Designing a minibinder against a restriction endonuclease-like protein

The target is a restriction endonuclease type II-like domain-containing protein from Betaproteobacteria.

Target sequence: MRLSLAEAKRLGLKIAAATPAARSTAGRGRKGRMPEDVLWMSVRASYPEAVREYQGAVPGRRFRIDVALVDEKIAIECDGWQYHGKFKSAHETDRERQNLLAVAGWLILRFTSGQIFKDLSGVSATIDAAVQQRRALL

Starting binder: QSEYQKQFAYTLSGLLKNTDFDFKSPSFLKILSDFGFDTRKVDDLSKKELKKELREFVKKYFKKQ

Co-folded model of the target and the binder:
Amino acid sequence: MRLSLAEAKRLGLKIAAATPAARSTAGRGRKGRMPEDVLWMSVRASYPEAVREYQGAVPGRRFRIDVALVDEKIAIECDGWQYHGKFKSAHETDRERQNLLAVAGWLILRFTSGQIFKDLSGVSATIDAAVQQRRALL
Amino acid sequence: QSEYQKQFAYTLSGLLKNTDFDFKSPSFLKILSDFGFDTRKVDDLSKKELKKELREFVKKYFKKQ
Repeated sequence: MRLSLAEAKRLGLKIAAATPAARSTAGRGRKGRMPEDVLWMSVRASYPEAVREYQGAVPGRRFRIDVALVDEKIAIECDGWQYHGKFKSAHETDRERQNLLAVAGWLILRFTSGQIFKDLSGVSATIDAAVQQRRALL
Repeated sequence: QSEYQKQFAYTLSGLLKNTDFDFKSPSFLKILSDFGFDTRKVDDLSKKELKKELREFVKKYFKKQ
């Protein structure tokens, strides 16, 4: 019988075999993702149709958008530049992603954790302005 | 208790330690109201008083798990 995840954590063992870390990373909002959680809650409160961690924006690609307004094609993201900009290949991949999203018609809005914590009203107003503009064009 | 509700509770607990967060913003008050916090008198509370009320709210929220 193999150790459960809970037993391994109690014994202090590294859970390297809990490996689809990509899946855990994609779903980990409890530690160190407080700004992303605030952003999500703020958008969802005003736009119940918002989708978190949306992957359908570019057919054939698995790009993940932090918070999406799909009908308006607005991508709303917390700027996690510590994760996005650490290596040259990550910079090149992020530019490709941004370009492909733009070609697919997505408006990308990025906010820092500081904006979210200190100026959530400004963040919300920017999102509302983008929504109003996109709906006027639809 | 949904995953969204769990995220709210943990996030609010963390925000209560953040001296720069604006708890009175309209967007945040809407979130608080959606989770059952009474926002009707928030404008009458100081920042310190509001944080005290929110700490009590978080305690009650977690005990209902």

Nothing here is measured in a lab: the structures and the effect of each change are computed predictions.

1. Q: What do p.Glu3Ala in the binder's first helix and p.Asp34Trp in its second do? A: They are predicted to weaken binding, so the starting design remains the parent, the best design so far. Position 3 has no stable target contact either way, and the bulky Trp34 only grazes target Arg44, where aspartate grazed Ala45. Binder Lys30 leaves target Ala45, but contacts form elsewhere, so the cause is unclear.

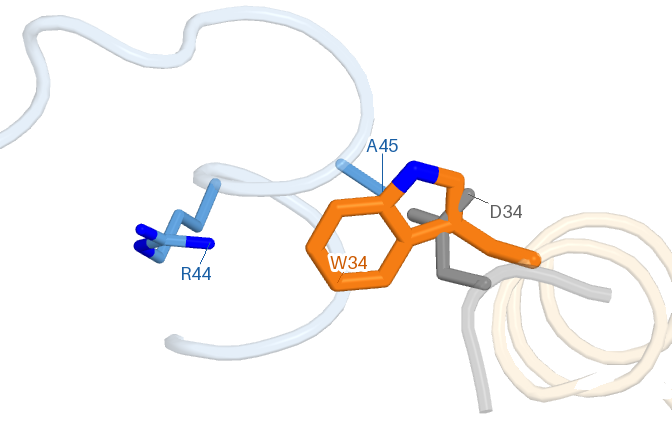
The p.Asp34Trp change with target Arg44 and Ala45, showing the old side chain in gray, the new in orange and target residues in blue. The close-ups each come from a single predicted structure, whose polar contacts are dashed; only those that persist from model to model count as bonds in the text.

2. Q: How do p.Asp20Glu and p.Ser25Thr, both in the binder's loop, fare? A: This mutant is predicted to bind worse. Asp20 rests against target Lys118, which the longer glutamate only brushes, while position 25 stays peripheral. Binder Asp22 also loses its backbone hydrogen bond to target Phe117, suggesting that even conservative changes can unsettle this loop.

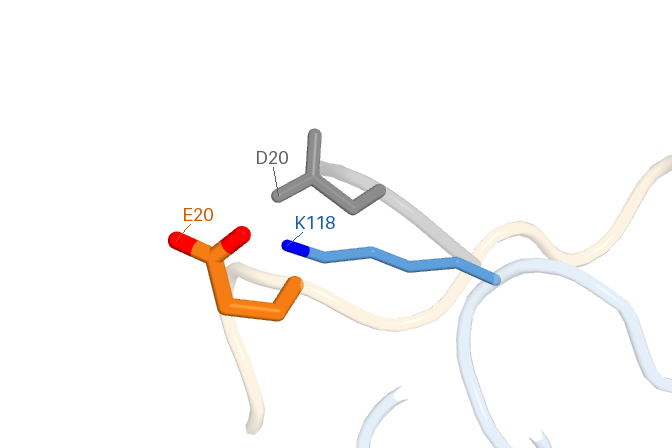
The p.Asp20Glu change with target Lys118.

3. Q: What about p.Leu15Ile in the first helix with p.Ser25Val in the loop? A: The pair is predicted to impair binding. In the parent, Leu15 sits against the target's hydrophobic Met34, Val38 and Phe117, while Ser25 skims target Leu120 and Ser121. The mutant cannot be placed reliably. Isoleucine's different branching may fit poorly, but either change could be responsible.

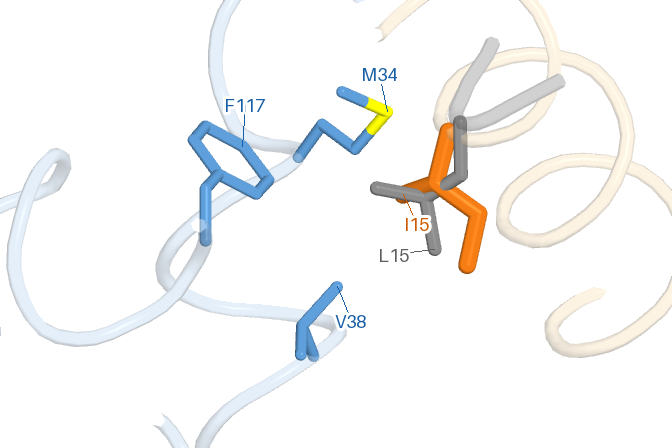
The p.Leu15Ile change with target Met34, Val38 and Phe117.

4. Q: What happens with p.Phe28His in the second helix? A: It is predicted to weaken binding greatly, and no dependable binding position emerges. The light contact between Phe28 and target Leu120 hardly explains so large an effect. The phenyl ring may support the binder's own fold in a way the polar histidine cannot.

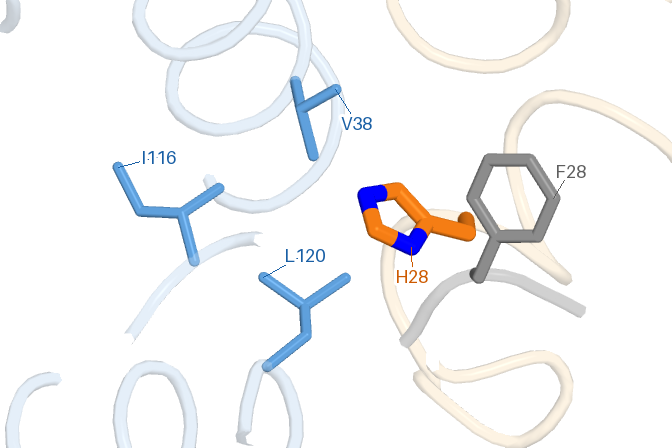
The p.Phe28His change laid onto the parent's pose, with target Val38, Ile116 and Leu120.

5. Q: What follows from p.Tyr4Lys in the first helix with p.Phe28Tyr in the second? A: The mutant is predicted to bind worse, and its placement is uncertain. Tyr4 lies against target Met41 and Arg44, so lysine would remove a ring and bring a positive charge near arginine. The added hydroxyl at position 28 could also be the cause.

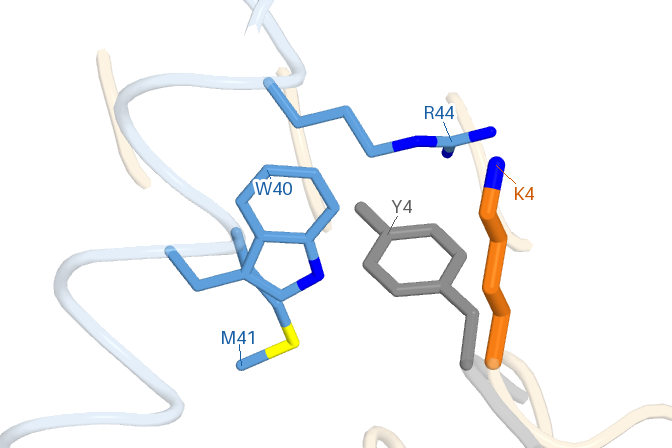
The p.Tyr4Lys change laid onto the parent's pose, with target Trp40, Met41 and Arg44.

6. Q: How does the binder respond to p.Thr11Tyr in the first helix and p.Ser27His in the second? A: Predicted binding is about the same, and the parent stays. Position 11 trades target Met34 and Met41 for packing against Asp37 and a hydrogen bond to Arg52. His27 keeps serine's partners, target Leu120 and Ser124, and adds Ser42 and Ser121. However, the binder shifts, parting its Leu15 from target Phe117 and its Ile31 from target Met41, so gains and losses may cancel.

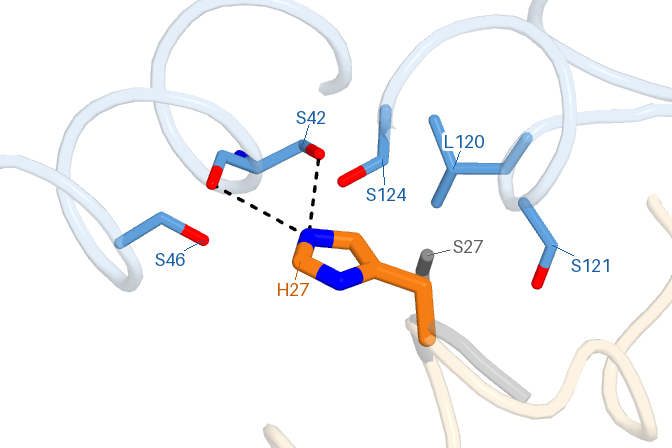
The p.Ser27His change, with the parent laid onto the new pose, and target Ser42, Leu120, Ser121 and Ser124.

7. Q: What comes of p.Gly14Met in the first helix and p.Pro26Asn in the second? A: They are predicted to leave binding much as it is, and neither is kept. Met14 settles against target Met34, which glycine hardly reaches, and the Asn26 backbone hydrogen bonds to target Ser121. Binder Lys30 loses target Ala45. New contacts need not add up to a gain.

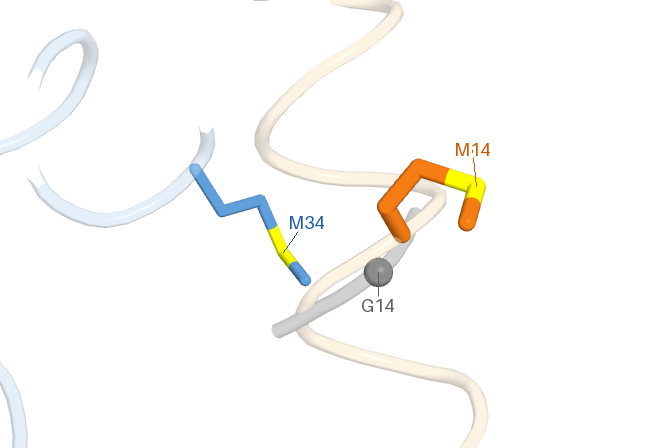
The p.Gly14Met change with target Met34.

8. Q: What do p.Tyr10Phe and p.Leu15Lys, both in the first helix, do? A: They are predicted to impair binding severely, leaving no reliable pose. Tyr10 lies against target Arg30, and phenylalanine preserves its ring. The likelier cause is Lys15, which would put a charge against target Met34, Val38 and Phe117, though it is not tested alone.

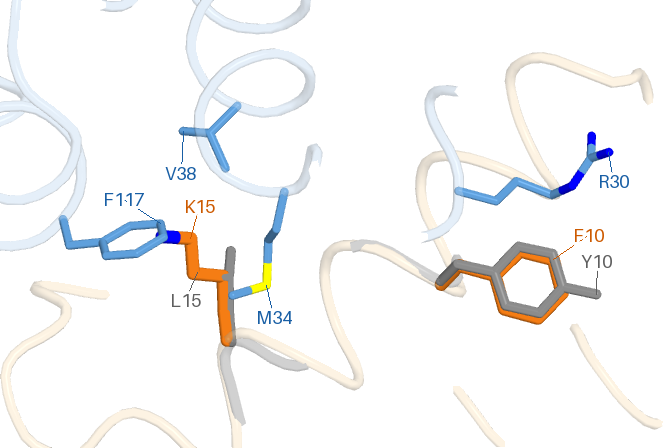
The p.Leu15Lys and p.Tyr10Phe changes laid onto the parent's pose, with target Arg30, Met34, Val38 and Phe117.

9. Q: How about p.Phe8Tyr in the first helix with p.Phe21Glu in the loop? A: This mutant is predicted to bind far worse and cannot be placed with confidence. Phe8 contacts target Met41, and Phe21 covers target Val38 and Phe117. Both changes bring polarity to hydrophobic surfaces. Burying glutamate's charge plausibly costs more, but the effects are not separated.

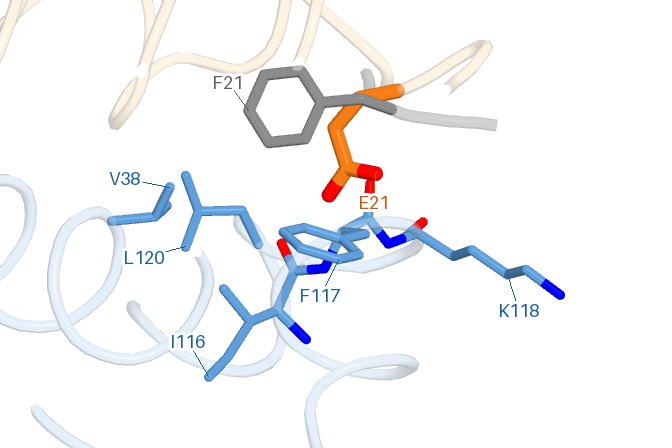
The p.Phe21Glu change laid onto the parent's pose, with target Val38, Ile116, Phe117, Lys118 and Leu120.

10. Q: What is the effect of p.Phe28Val in the second helix? A: It is predicted to weaken binding, and the binder's position becomes uncertain. Valine is hydrophobic but much smaller than the ring it replaces near target Leu120, which suggests that hydrophobicity alone is insufficient here.

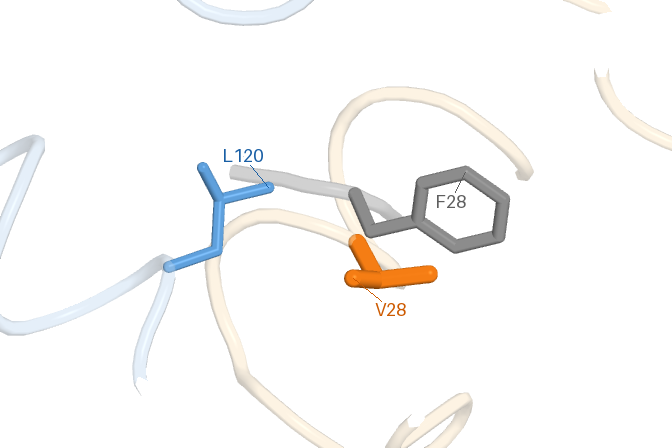
The p.Phe28Val change with target Leu120.

11. Q: And p.Phe28Leu, at the same position? A: Binding is predicted to be far worse, again without a trustworthy pose. Leucine is closer to phenylalanine in size than valine is, yet fares worse, so volume is not the whole explanation. The site seems to favor a flat, nonpolar ring.

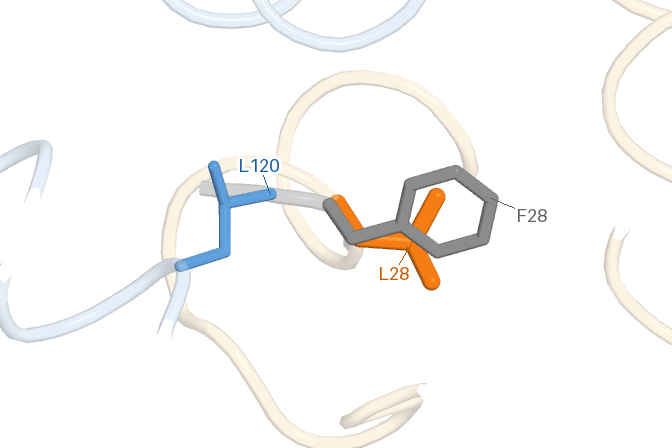
The p.Phe28Leu change with target Leu120.

12. Q: What does p.Glu3Trp do near the start of the first helix? A: It makes no appreciable difference to predicted binding and is not kept. Glutamate has no lasting target contact, and tryptophan only brushes target Gly27, so this position probably lies outside the main interface.

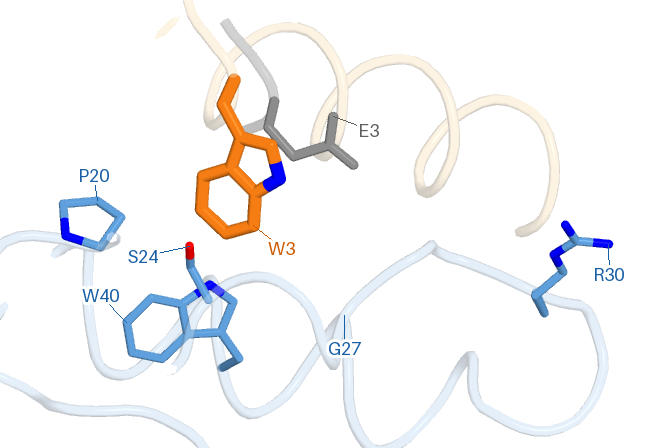
The p.Glu3Trp change with target Pro20, Ser24, Gly27, Arg30 and Trp40.

13. Q: What happens with p.Ser27Ala in the second helix? A: It is predicted to strengthen binding, and this mutant becomes the parent. Alanine gives up serine's hydrogen bond to target Ser124 but nestles against Leu120 and Ser121, with a backbone hydrogen bond to the latter. A small, helix-favoring residue may seat this helix well enough to outweigh the lost bond.

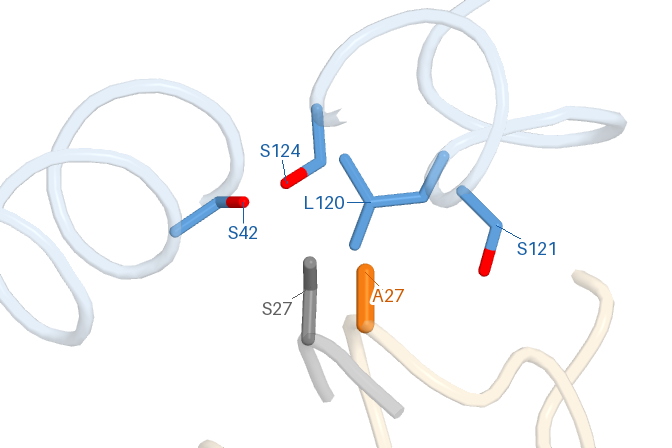
The p.Ser27Ala change with target Ser42, Leu120, Ser121 and Ser124.

14. Q: How does p.Asp22His in the loop fare? A: Predicted binding is essentially unchanged, so Asp22 stays. Histidine adds packing against target Lys118 and retains the hydrogen bond to target Phe117. That bond joins two backbones, which may explain why the side chain matters little.

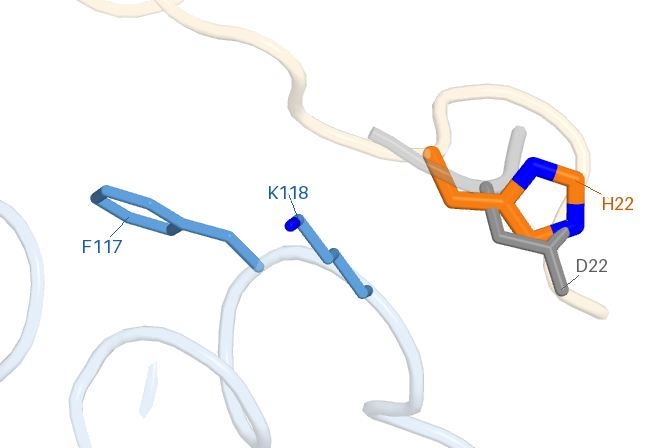
The p.Asp22His change with target Phe117 and Lys118.

15. Q: What about p.Asp34Ala in the second helix? A: The mutant is predicted to bind about as well as the parent and is set aside. A faint contact with target Ala45 disappears, suggesting that aspartate contributes little. Binder Tyr4 gains packing against target Trp40, and binder Lys30 a hydrogen bond to target Ser46, without net benefit.

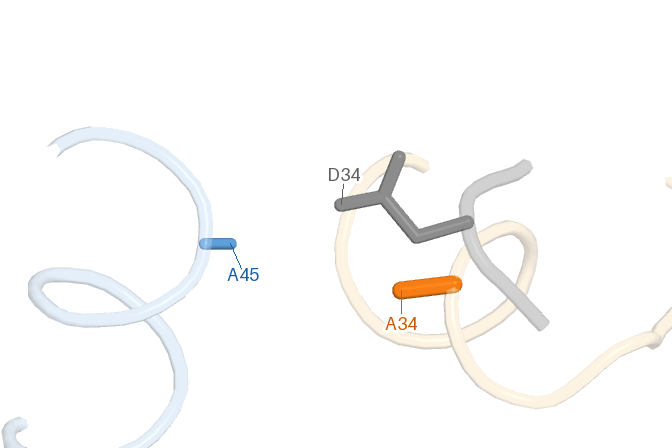
The p.Asp34Ala change with target Ala45.

16. Q: What comes of p.Gln7Glu in the first helix with p.Asp34Gln in the second? A: Together they are predicted to improve binding, and both pass into the parent. Gln7 hydrogen bonds to target Asp37 and Trp40, whereas glutamate keeps the Trp40 bond and forms a salt bridge with target Arg52. Gln34, longer than aspartate, lies against target Ala45 and hydrogen bonds to its backbone. Charge pairing, extra reach or both could account for the gain.

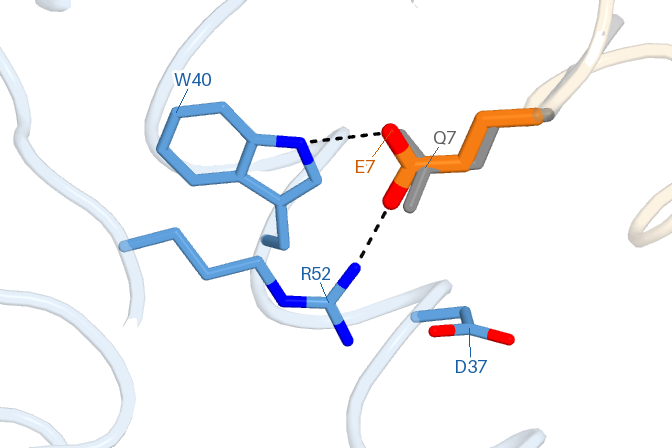
The p.Gln7Glu change, with the parent laid onto the new pose, and target Asp37, Trp40 and Arg52.

17. Q: What do p.Gly14Ala in the first helix and p.Ala27Ser in the second do? A: They are predicted to impair binding and are dropped. Ala14, like glycine, only skims target Met34. Ser27 hydrogen bonds to target Ser121 and Ser124 but loses alanine's packing against Ser121, and the binder shifts. Mutant 13 points to the restored serine as the likelier cause, although Ala14 may contribute.

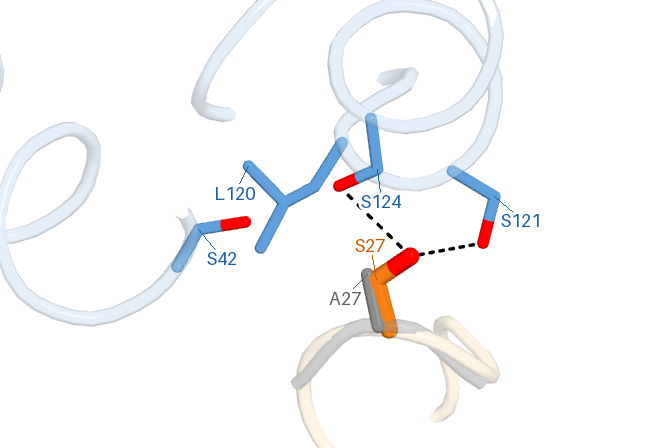
The p.Ala27Ser change with target Ser42, Leu120, Ser121 and Ser124.

18. Q: How do p.Asn18Arg in the loop and p.Lys64Asn in the third helix fare? A: This mutant is predicted to bind better and becomes the parent. Asn18 only grazes target Met34 and Phe117, whereas arginine rests against Phe117. The pose shifts, and binder Phe21 leaves target Val38. Arginine's flat, charged end suits aromatic rings and may explain the gain. Position 64 has no stable target contact either way, though an indirect effect is possible.

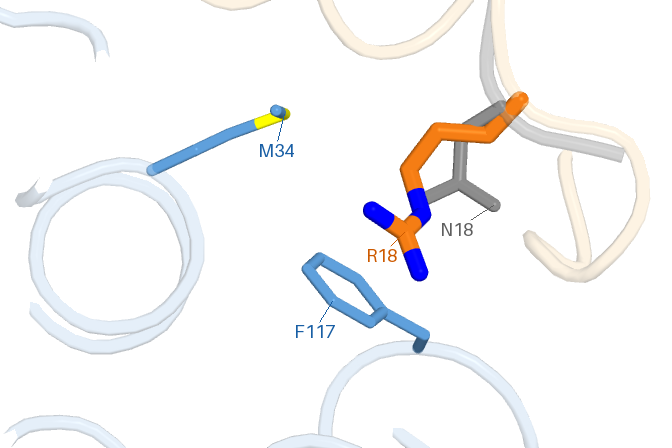
The p.Asn18Arg change, with the parent laid onto the new pose, and target Met34 and Phe117.

19. Q: What is the effect of p.Asp22Asn in the loop? A: Predicted binding holds steady, and the parent is retained. The charge goes, but the backbone hydrogen bond to target Phe117 persists. As with histidine, the main chain appears to do the work.

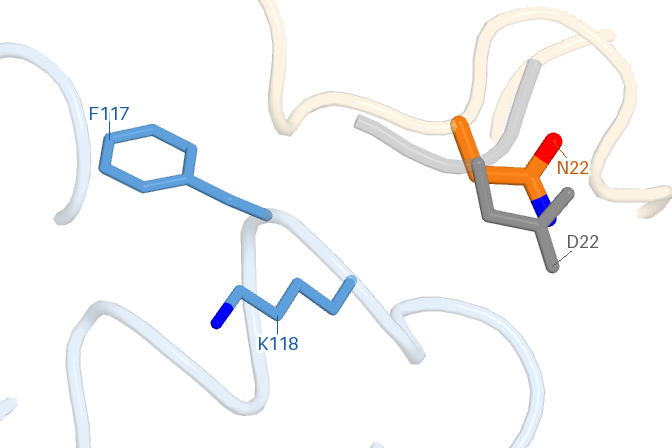
The p.Asp22Asn change with target Phe117 and Lys118.

The best design is mutant 18, which carries p.Gln7Glu, p.Asn18Arg, p.Ser27Ala, p.Asp34Gln and p.Lys64Asn. It is predicted to bind far better than the starting design, with a confidently modelled interface.

Final binder: QSEYQKEFAYTLSGLLKRTDFDFKSPAFLKILSQFGFDTRKVDDLSKKELKKELREFVKKYFKNQ

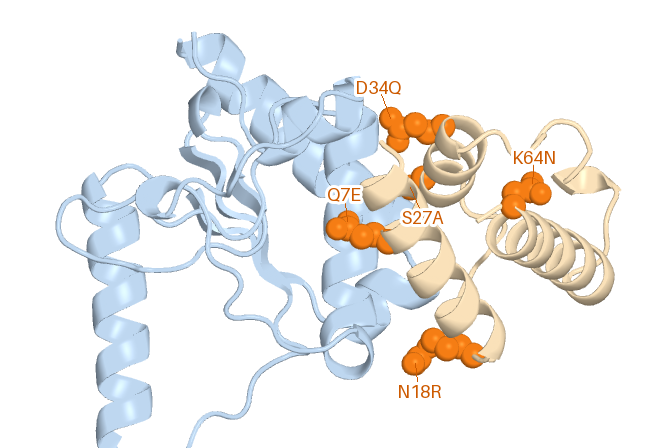
The final complex, with the target pale blue, the binder pale orange and the side chains that differ from the start as orange spheres.

The predictions favor a binder that covers the target's Met34, Val38, Met41, Phe117 and Leu120 with largely nonpolar side chains. Binder Tyr4, Phe8, Thr11 and Ile31 gather around target Met41, binder Leu15 and Phe21 meet target Phe117, and binder Ala27 and Phe28 meet target Leu120. Position 27 does better with alanine than serine, and position 28 does best with phenylalanine.

Around this core, the predictions favor a loop that keeps the backbone bond from position 22 to target Phe117, whether through aspartate, asparagine or histidine. They also support an acid at position 7 near target Arg52, arginine at 18 against target Phe117 and glutamine at 34 against target Ala45, although each is tested only in a pair. They argue against replacing binder Phe28, against adding bulk or hydrogen bonds merely to make more contacts and, on the evidence of paired changes, against putting charges at positions 4, 15 or 21.